# Antibody variants against a bacterial CBS domain-containing protein

The binder, an antibody Fv, covered a helical surface bearing acidic side chains and an adjoining, largely uncharged loop on a bacterial CBS domain-containing protein. All structures and binding effects described here were computed, and none was measured experimentally.

Target sequence: MPIGEICNREVVVADTSLSVTEAAGLMRTHHVGDLVIVEDRGGRRHPVGILTDRDIAVEVVAAGVNPEALTAGDIMAAELATLGESEGLYEALRYMRDKGVRRMPVVDGDGALVGILTLDDLLTLFAEELTNVAKLLSRERQHETDVRR

Starting design: VH: EVQLQESGPSLVKPSQTLSLTCSVTGDSITSDSWSWIRKFPGNKLEYMGYISYSGRTRYHPSLKSRISITRDTSKNQHYLQLSSVTTEDTATYYCANLGYDYWGEGTLVTVSA VL: DIVLTQSPATLSVTPGDSVSLSCRASQSISNYLHWYQQKSHESPRLLIKYASTLLSGIPSRFSGSGSGTDFTLSINSVETEDFGMYFCQQGNTLNLTFGGGTKLEIK

A model of the two together, with the target as the first chain:
């Protein structure tokens, strides 16, 4: 199953030039703990980093550094791992495990942002599939009971 | 209580790599960011860089080609390496957490032939 | 890099005198200026953060003022335990810098 079909396409994004203060405001407004940081390349948004509320709390606020003078680009992680939208779920999960991350941006063939794949979304998907299997087993038992009557 | 202690050789020859260890007790190094600062003989302080709770490093631009800060989370230690040292790198080296104002005792490293 | 210029380099006083130490930044740092004390053979100690906020346990004879580029640390009635080095440090950028220091010494 291509992960582009199952990823969450509602991604809260920010440009690298957004101030850290404004980034915290976006996190509050959208009730998220992280932002995908993007750059515009040819009219398309390309992910270049992730900024988290813990990054702001630990590396800026607790350190006595001015959040209004810093941008998302200044404090975001320098390396960003991404998944291709055509990659299979199995390979994607292995890659996320190998990178030790609970979420990863999903990109198209040009590197432009398509969505985000999160462990929480995957657990929800797996729970739904397990429910469907249970319903299949229940329907099979009902069919068998009906035939004997 | 959090305590920091620097350790390593007190004498390093020019062109070699200076290597120091900061041992942290009382807290996990993965819960905060940890910095290296040095004080030169003229009482000038220089912020060298840090390693974040996530393992991300940031270095002062003047040192970027020579400095490396790493960690071993199983030993609760972080490390400073400064390559290609000269006599101008003679200083007292501190590891610190600036947010909580935690400082090690400092260790004097002399670079001389 | 943001340069912090401290003056005077040395200040010789008698216990009981009141003094002011200056820190000037090469560009605006808002109130992201912190003051440290370092006595002989000791590690630095934070006295004041954000230009004027005195840390718990620091004597009230210490105070700070200023914003933007000009900052002052004041000590009202210097005590013998106050002699040592004083450094300002800016947190306006992640490339933290310290001032050159002011030595407070007994006359």

The prefixes H: and L: mark heavy- and light-chain residues, numbered sequentially along each chain; target residues have no prefix. Each candidate was compared with the parent sequence, the best design up to that point.

## Y to H at position L:32, G to L at L:91, N to S at L:92

Predicted affinity decreased sharply. In the parent sequence, L:Y32 lay along the G64–P67 stretch, while the L:G91 backbone and L:N92 hydrogen-bonded to N66. The candidate could not be placed reliably, so a weaker hold on this loop was only an inference.

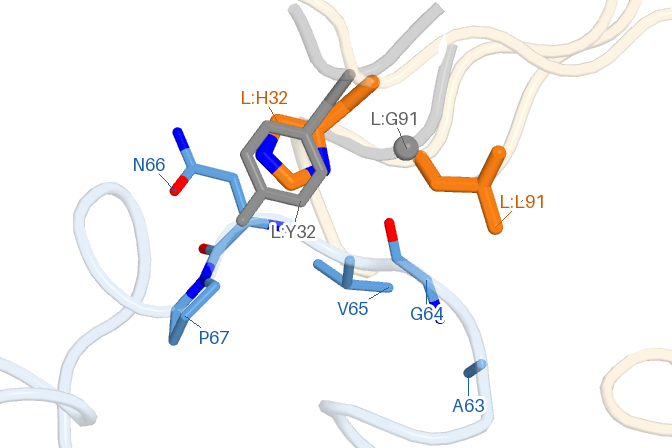
Y to H at L:32 and G to L at L:91 near G64–P67, with old side chains gray, new ones orange and target residues blue. Here and below, any dashes link polar atoms that lie close in one sampled model; the text counts only contacts that most of the models share.

## S to N at position H:52, Y to R at H:53, G to I at L:91

This candidate came out far behind in the prediction, without a dependable structure. H:S52 had hydrogen-bonded to E59, and H:Y53 had bonded to D55 while resting against R54 and V58. Arginine may have been unfavorable beside the positive R54, although no change was isolated.

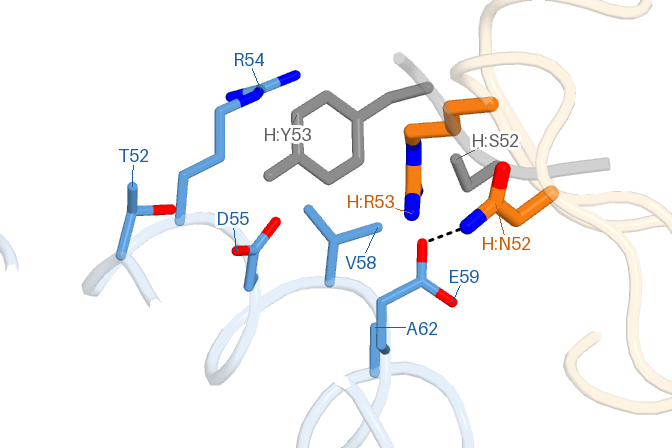
S to N at H:52 and Y to R at H:53, near R54, D55 and E59.

## S to E at position H:31, N to Y at L:92, N to D at L:95

These changes lowered predicted affinity and left the binding geometry uncertain. H:S31 had formed a backbone hydrogen bond with R54, and L:N92 had bonded to N66; L:N95 had no stable contact. The cause remained unresolved.

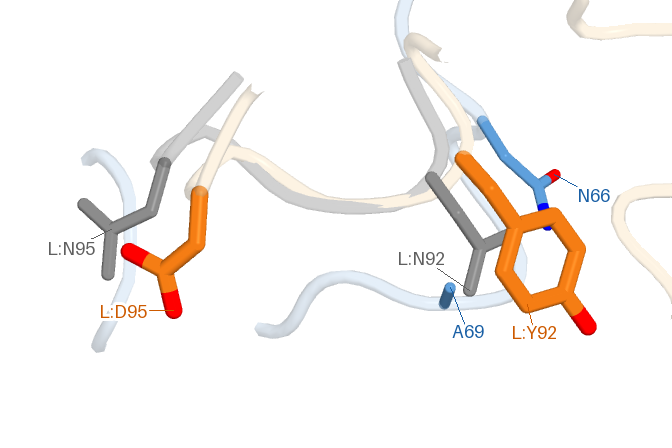
N to Y at L:92 and N to D at L:95, with N66 and A69.

## D to S at position H:32, Y to F at H:53, G to A at L:91

The candidate fell behind in the prediction and gave no reliable pose. H:D32 had only grazed V58. Phenylalanine kept the ring of H:Y53 but lacked its hydroxyl, so lost hydrogen bonding to D55 was one plausible contributor.

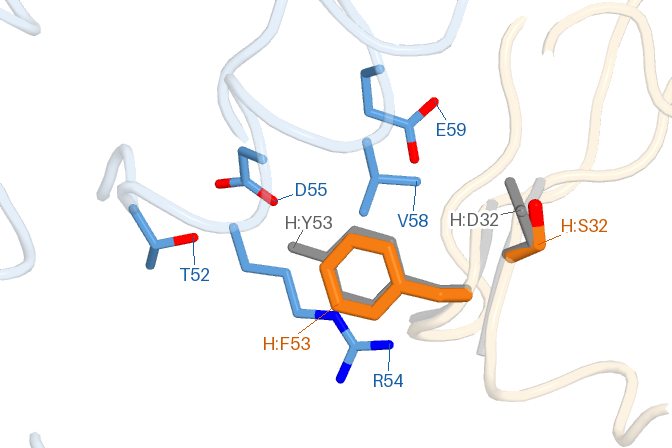
D to S at H:32 and Y to F at H:53, near D55 and V58.

## S to N at position H:33, S to K at H:54, G to M at L:91

Predicted affinity increased, and all three changes were carried forward. The serines had made little or no contact, whereas the longer H:N33 hydrogen-bonded to the V58 backbone and the positive H:K54 formed a salt bridge with D55. L:M91 preserved glycine's backbone bond with N66, showing that this position could accommodate a large side chain.

Elsewhere, H:R58 gained a salt bridge with D74, while three light-chain contacts disappeared: L:Y32 with P67, L:H34 with G64 and L:L94 with I75. The added polar contacts probably outweighed these losses, but no single change could be credited.

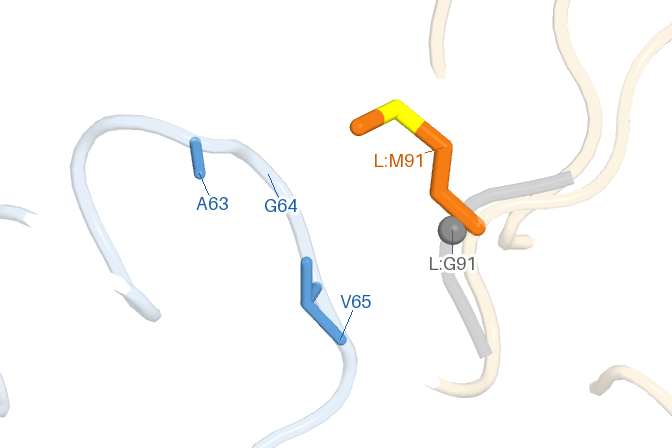
G to M at L:91, beside A63, G64 and V65.

## S to E at position H:31, S to R at H:52, L to R at L:94

A large decrease in predicted affinity followed, with no trustworthy structure. H:S31 had been marginal, but H:S52 had sat against E59, and L:L94 against V65, L70 and D74. Arginine may have crowded the E59 site or brought charge against the nonpolar V65 and L70.

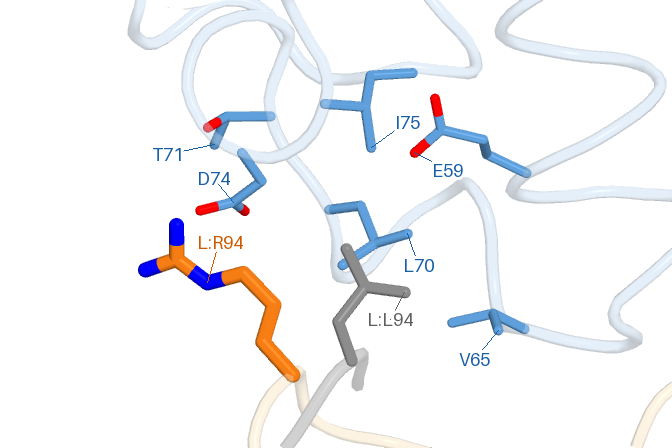
L to R at L:94, overlaid on the parent sequence's pose near V65, L70 and D74.

## D to A at position H:32, Y to N at H:53, Y to F at L:32

The prediction put this candidate far behind, and its contacts could not be established. H:Y53 had spanned R54, D55, V58 and E59, a surface that asparagine was probably too small to cover. The other changes, near V58 and G64–N66, may also have contributed.

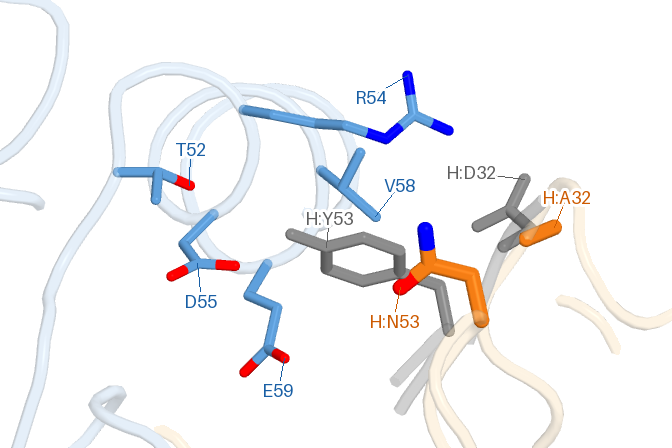
D to A at H:32 and Y to N at H:53, near R54, D55 and V58.

## N to W at position L:92

This single change decreased predicted affinity substantially. Tryptophan replaced a hydrogen bond to N66 with packing. L:Y32 and L:Y50 both stopped resting against G64, although L:Y50 gained a bond to its backbone and L:M91 reached V65. The new contacts apparently did not repay the losses.

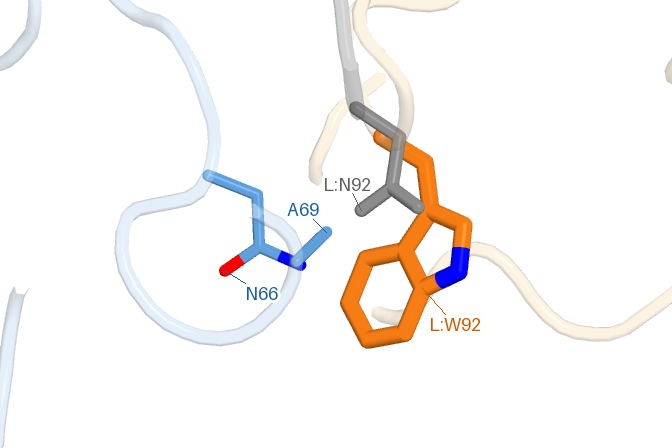
N to W at L:92, beside N66 and A69.

## H to K at position L:34

Lysine came out ahead in the prediction and was retained. The histidine no longer had a stable contact, whereas the longer, flexible L:K34 hydrogen-bonded to the A63 backbone. H:L98 also met A63, packing on E59 shifted from H:S52 and H:Y53 to H:N33 and H:Y50, and L:L94 left D74. Either the bond or this rearrangement could have produced the gain.

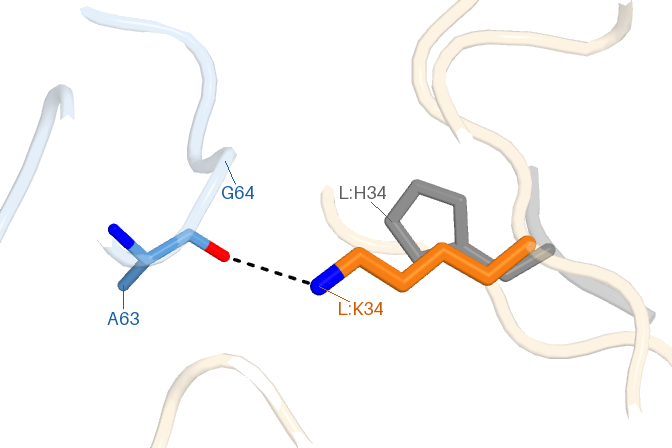
H to K at L:34, beside A63 and G64.

## N to W at position L:92, with L:K34 present

Predicted affinity decreased in this background too. The indole now lay against both N66 and A69, but the hydrogen bond to N66 was lost, as was the packing of L:Y50 against G64. Broader contact again seemed insufficient compensation.

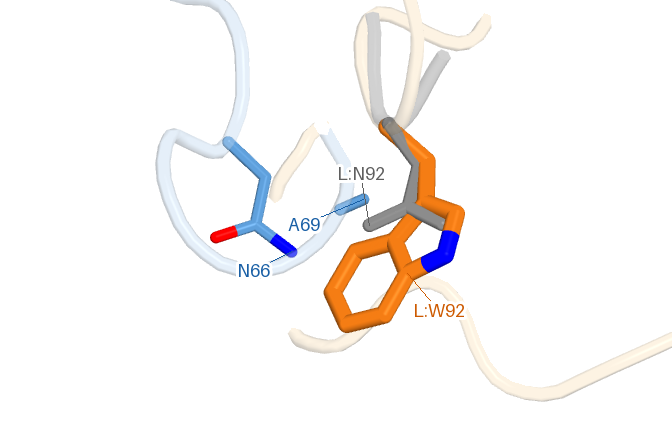
N to W at L:92, with N66 and A69.

## T to N at position L:93

Predicted affinity was essentially unchanged, and the parent sequence was kept. Threonine had brushed V65, and asparagine only skimmed V65 and L70, consistent with a peripheral position.

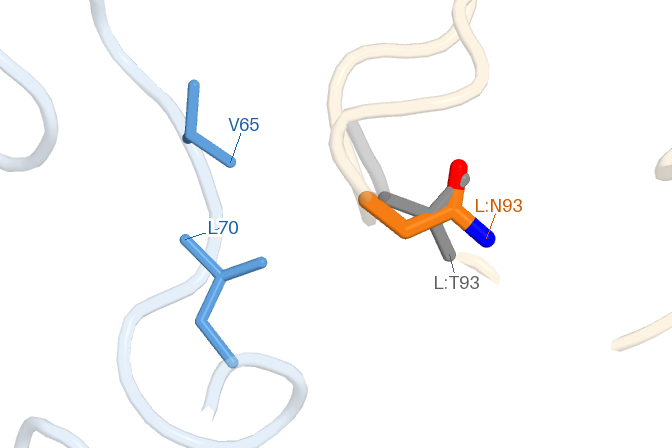
T to N at L:93, near V65 and L70.

## Y to L at position H:100, N to W at L:92, T to N at L:93

Together, these changes increased predicted affinity, and the candidate became the parent sequence. L:W92 lay against N66 and A69 and now also formed a backbone-to-backbone hydrogen bond with N66. L:N93 remained peripheral, L:Y50 lost its G64 packing, and neither residue at H:100 made a stable target contact.

Tryptophan may have become useful once packing and hydrogen bonding coexisted. The contacts did not reveal how the accompanying changes helped.

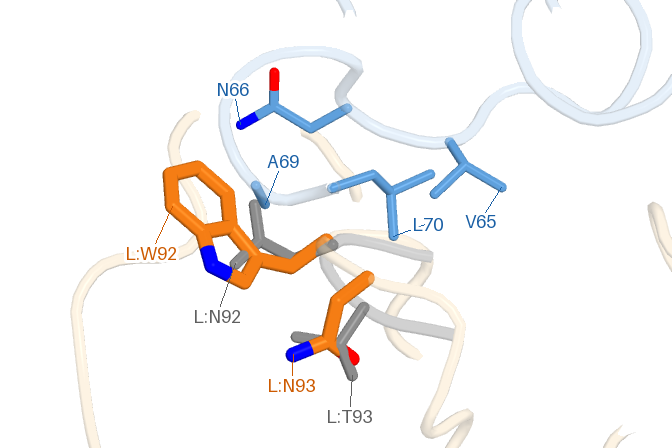
N to W at L:92 and T to N at L:93, near N66, A69 and L70.

## G to D at position H:99, Y to D at L:32, L to F at L:94

Predicted affinity dropped steeply, and no reliable complex emerged. H:G99 had grazed A63, L:Y32 had covered G64–N66 and bonded to N66, and L:L94 had fitted against V65 and L70. Carboxylates beside this uncharged surface, loss of the tyrosine ring or phenylalanine's bulk could each have been costly.

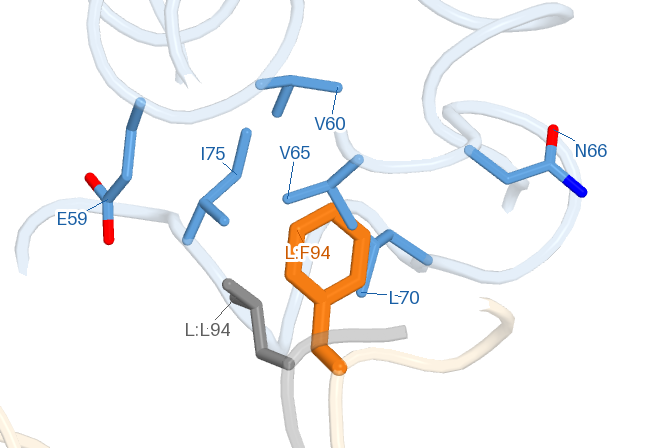
L to F at L:94, overlaid on the parent sequence's pose near V65 and L70.

## N to H at position H:33

Histidine alone left the candidate far behind in the prediction, with its placement uncertain. H:N33 had bonded to the V58 backbone and rested against E59. The larger, rigid ring probably could not reproduce that close fit.

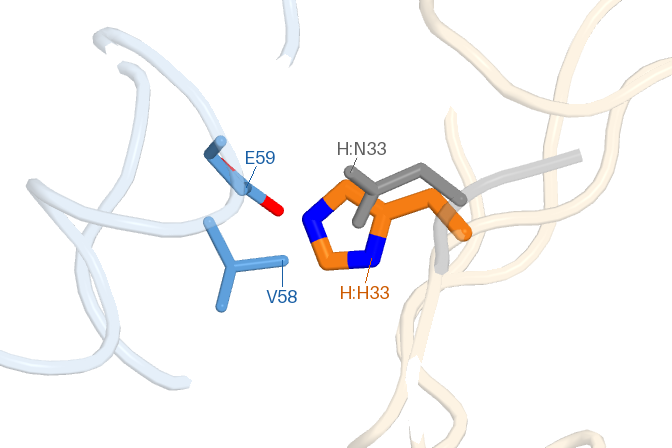
N to H at H:33, beside V58 and E59.

## R to K at position H:56, R to Y at H:58, Y to H at L:32

This combination greatly decreased predicted affinity. H:K56 kept arginine's contacts with the D74 backbone and I75 but lost the E59 salt bridge, and H:Y58 lost the bridge to D74. L:H32 bonded to the G64 backbone but packed only against N66, while L:W92 lost its backbone bond. Reduced charge pairing and loop coverage both offered explanations.

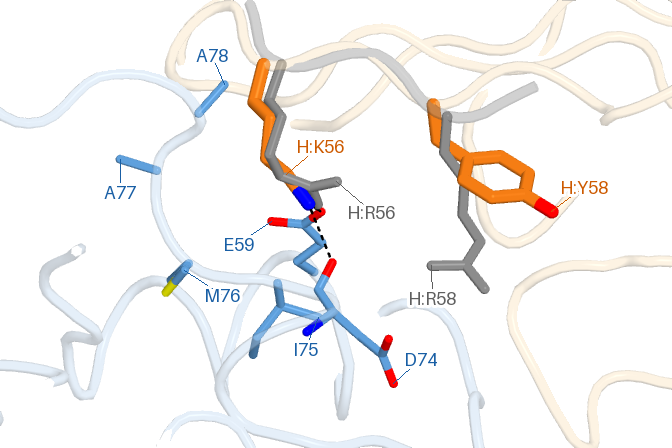
R to K at H:56 and R to Y at H:58, near E59, D74 and I75.

## R to V at position H:56, W to N at L:92, N to I at L:93

The candidate came out behind in the prediction. H:V56 touched A77 in place of arginine's contacts with E59, D74 and I75, and H:R58 exchanged its D74 salt bridge for a bond to that residue's backbone. L:N92 bonded to N66 without tryptophan's packing, and L:I93 stayed peripheral. The two lost salt bridges were likely contributors.

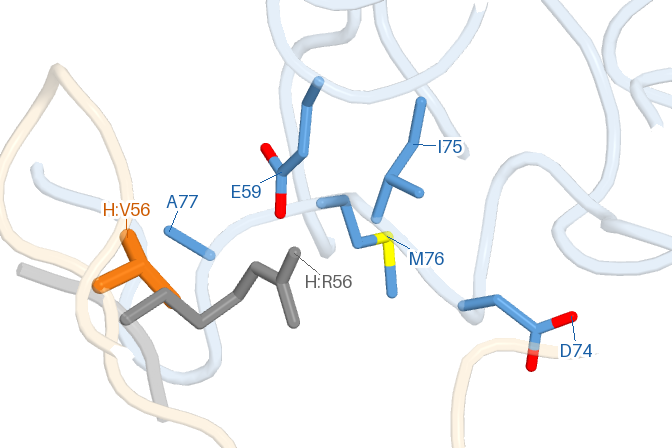
R to V at H:56, near E59, D74 and A77.

## The resulting design and the target's preferences

The best design carried H:N33, H:K54, H:L100, L:K34, L:M91, L:W92 and L:N93. It came out far ahead of the start in the prediction, with a confidently modelled interface.

Final design: VH: EVQLQESGPSLVKPSQTLSLTCSVTGDSITSDNWSWIRKFPGNKLEYMGYISYKGRTRYHPSLKSRISITRDTSKNQHYLQLSSVTTEDTATYYCANLGLDYWGEGTLVTVSA VL: DIVLTQSPATLSVTPGDSVSLSCRASQSISNYLKWYQQKSHESPRLLIKYASTLLSGIPSRFSGSGSGTDFTLSINSVETEDFGMYFCQQMWNLNLTFGGGTKLEIK

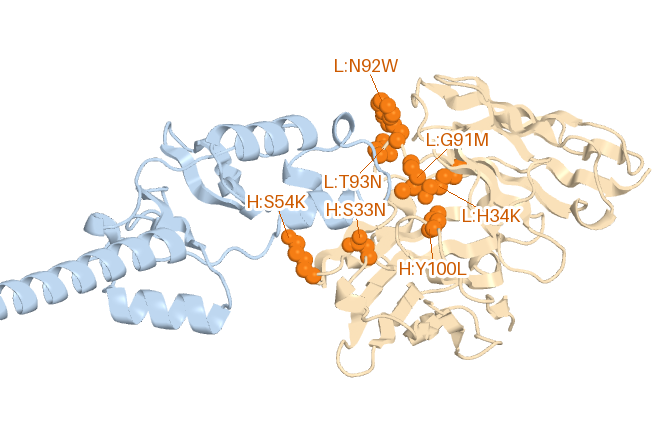
The final complex, with the target pale blue, the binder pale orange and side chains differing from the start as orange spheres.

On the acidic surface, the predictions favored long, positive side chains: H:K54 for D55, H:R56 for E59 and H:R58 for D74. Around them, H:Y50, H:Y53 and the compact amide of H:N33 combined packing with hydrogen bonds to the helix.

Along the loop, they favored aromatic L:Y32 over G64–N66, leucines at L:94 against V65 and L70 and at H:98 against A63, and hydrogen bonds to N66 from L:91 and L:92. Lysine at L:34 helped when introduced, although its A63 bond was not among the final design's main contacts.

The clearest things to avoid were histidine at H:33 and tryptophan at L:92 without its accompanying changes. Combined changes also argued, less directly, against replacing H:Y53, L:Y32 or the two arginines, and against putting charge or extra bulk at L:94.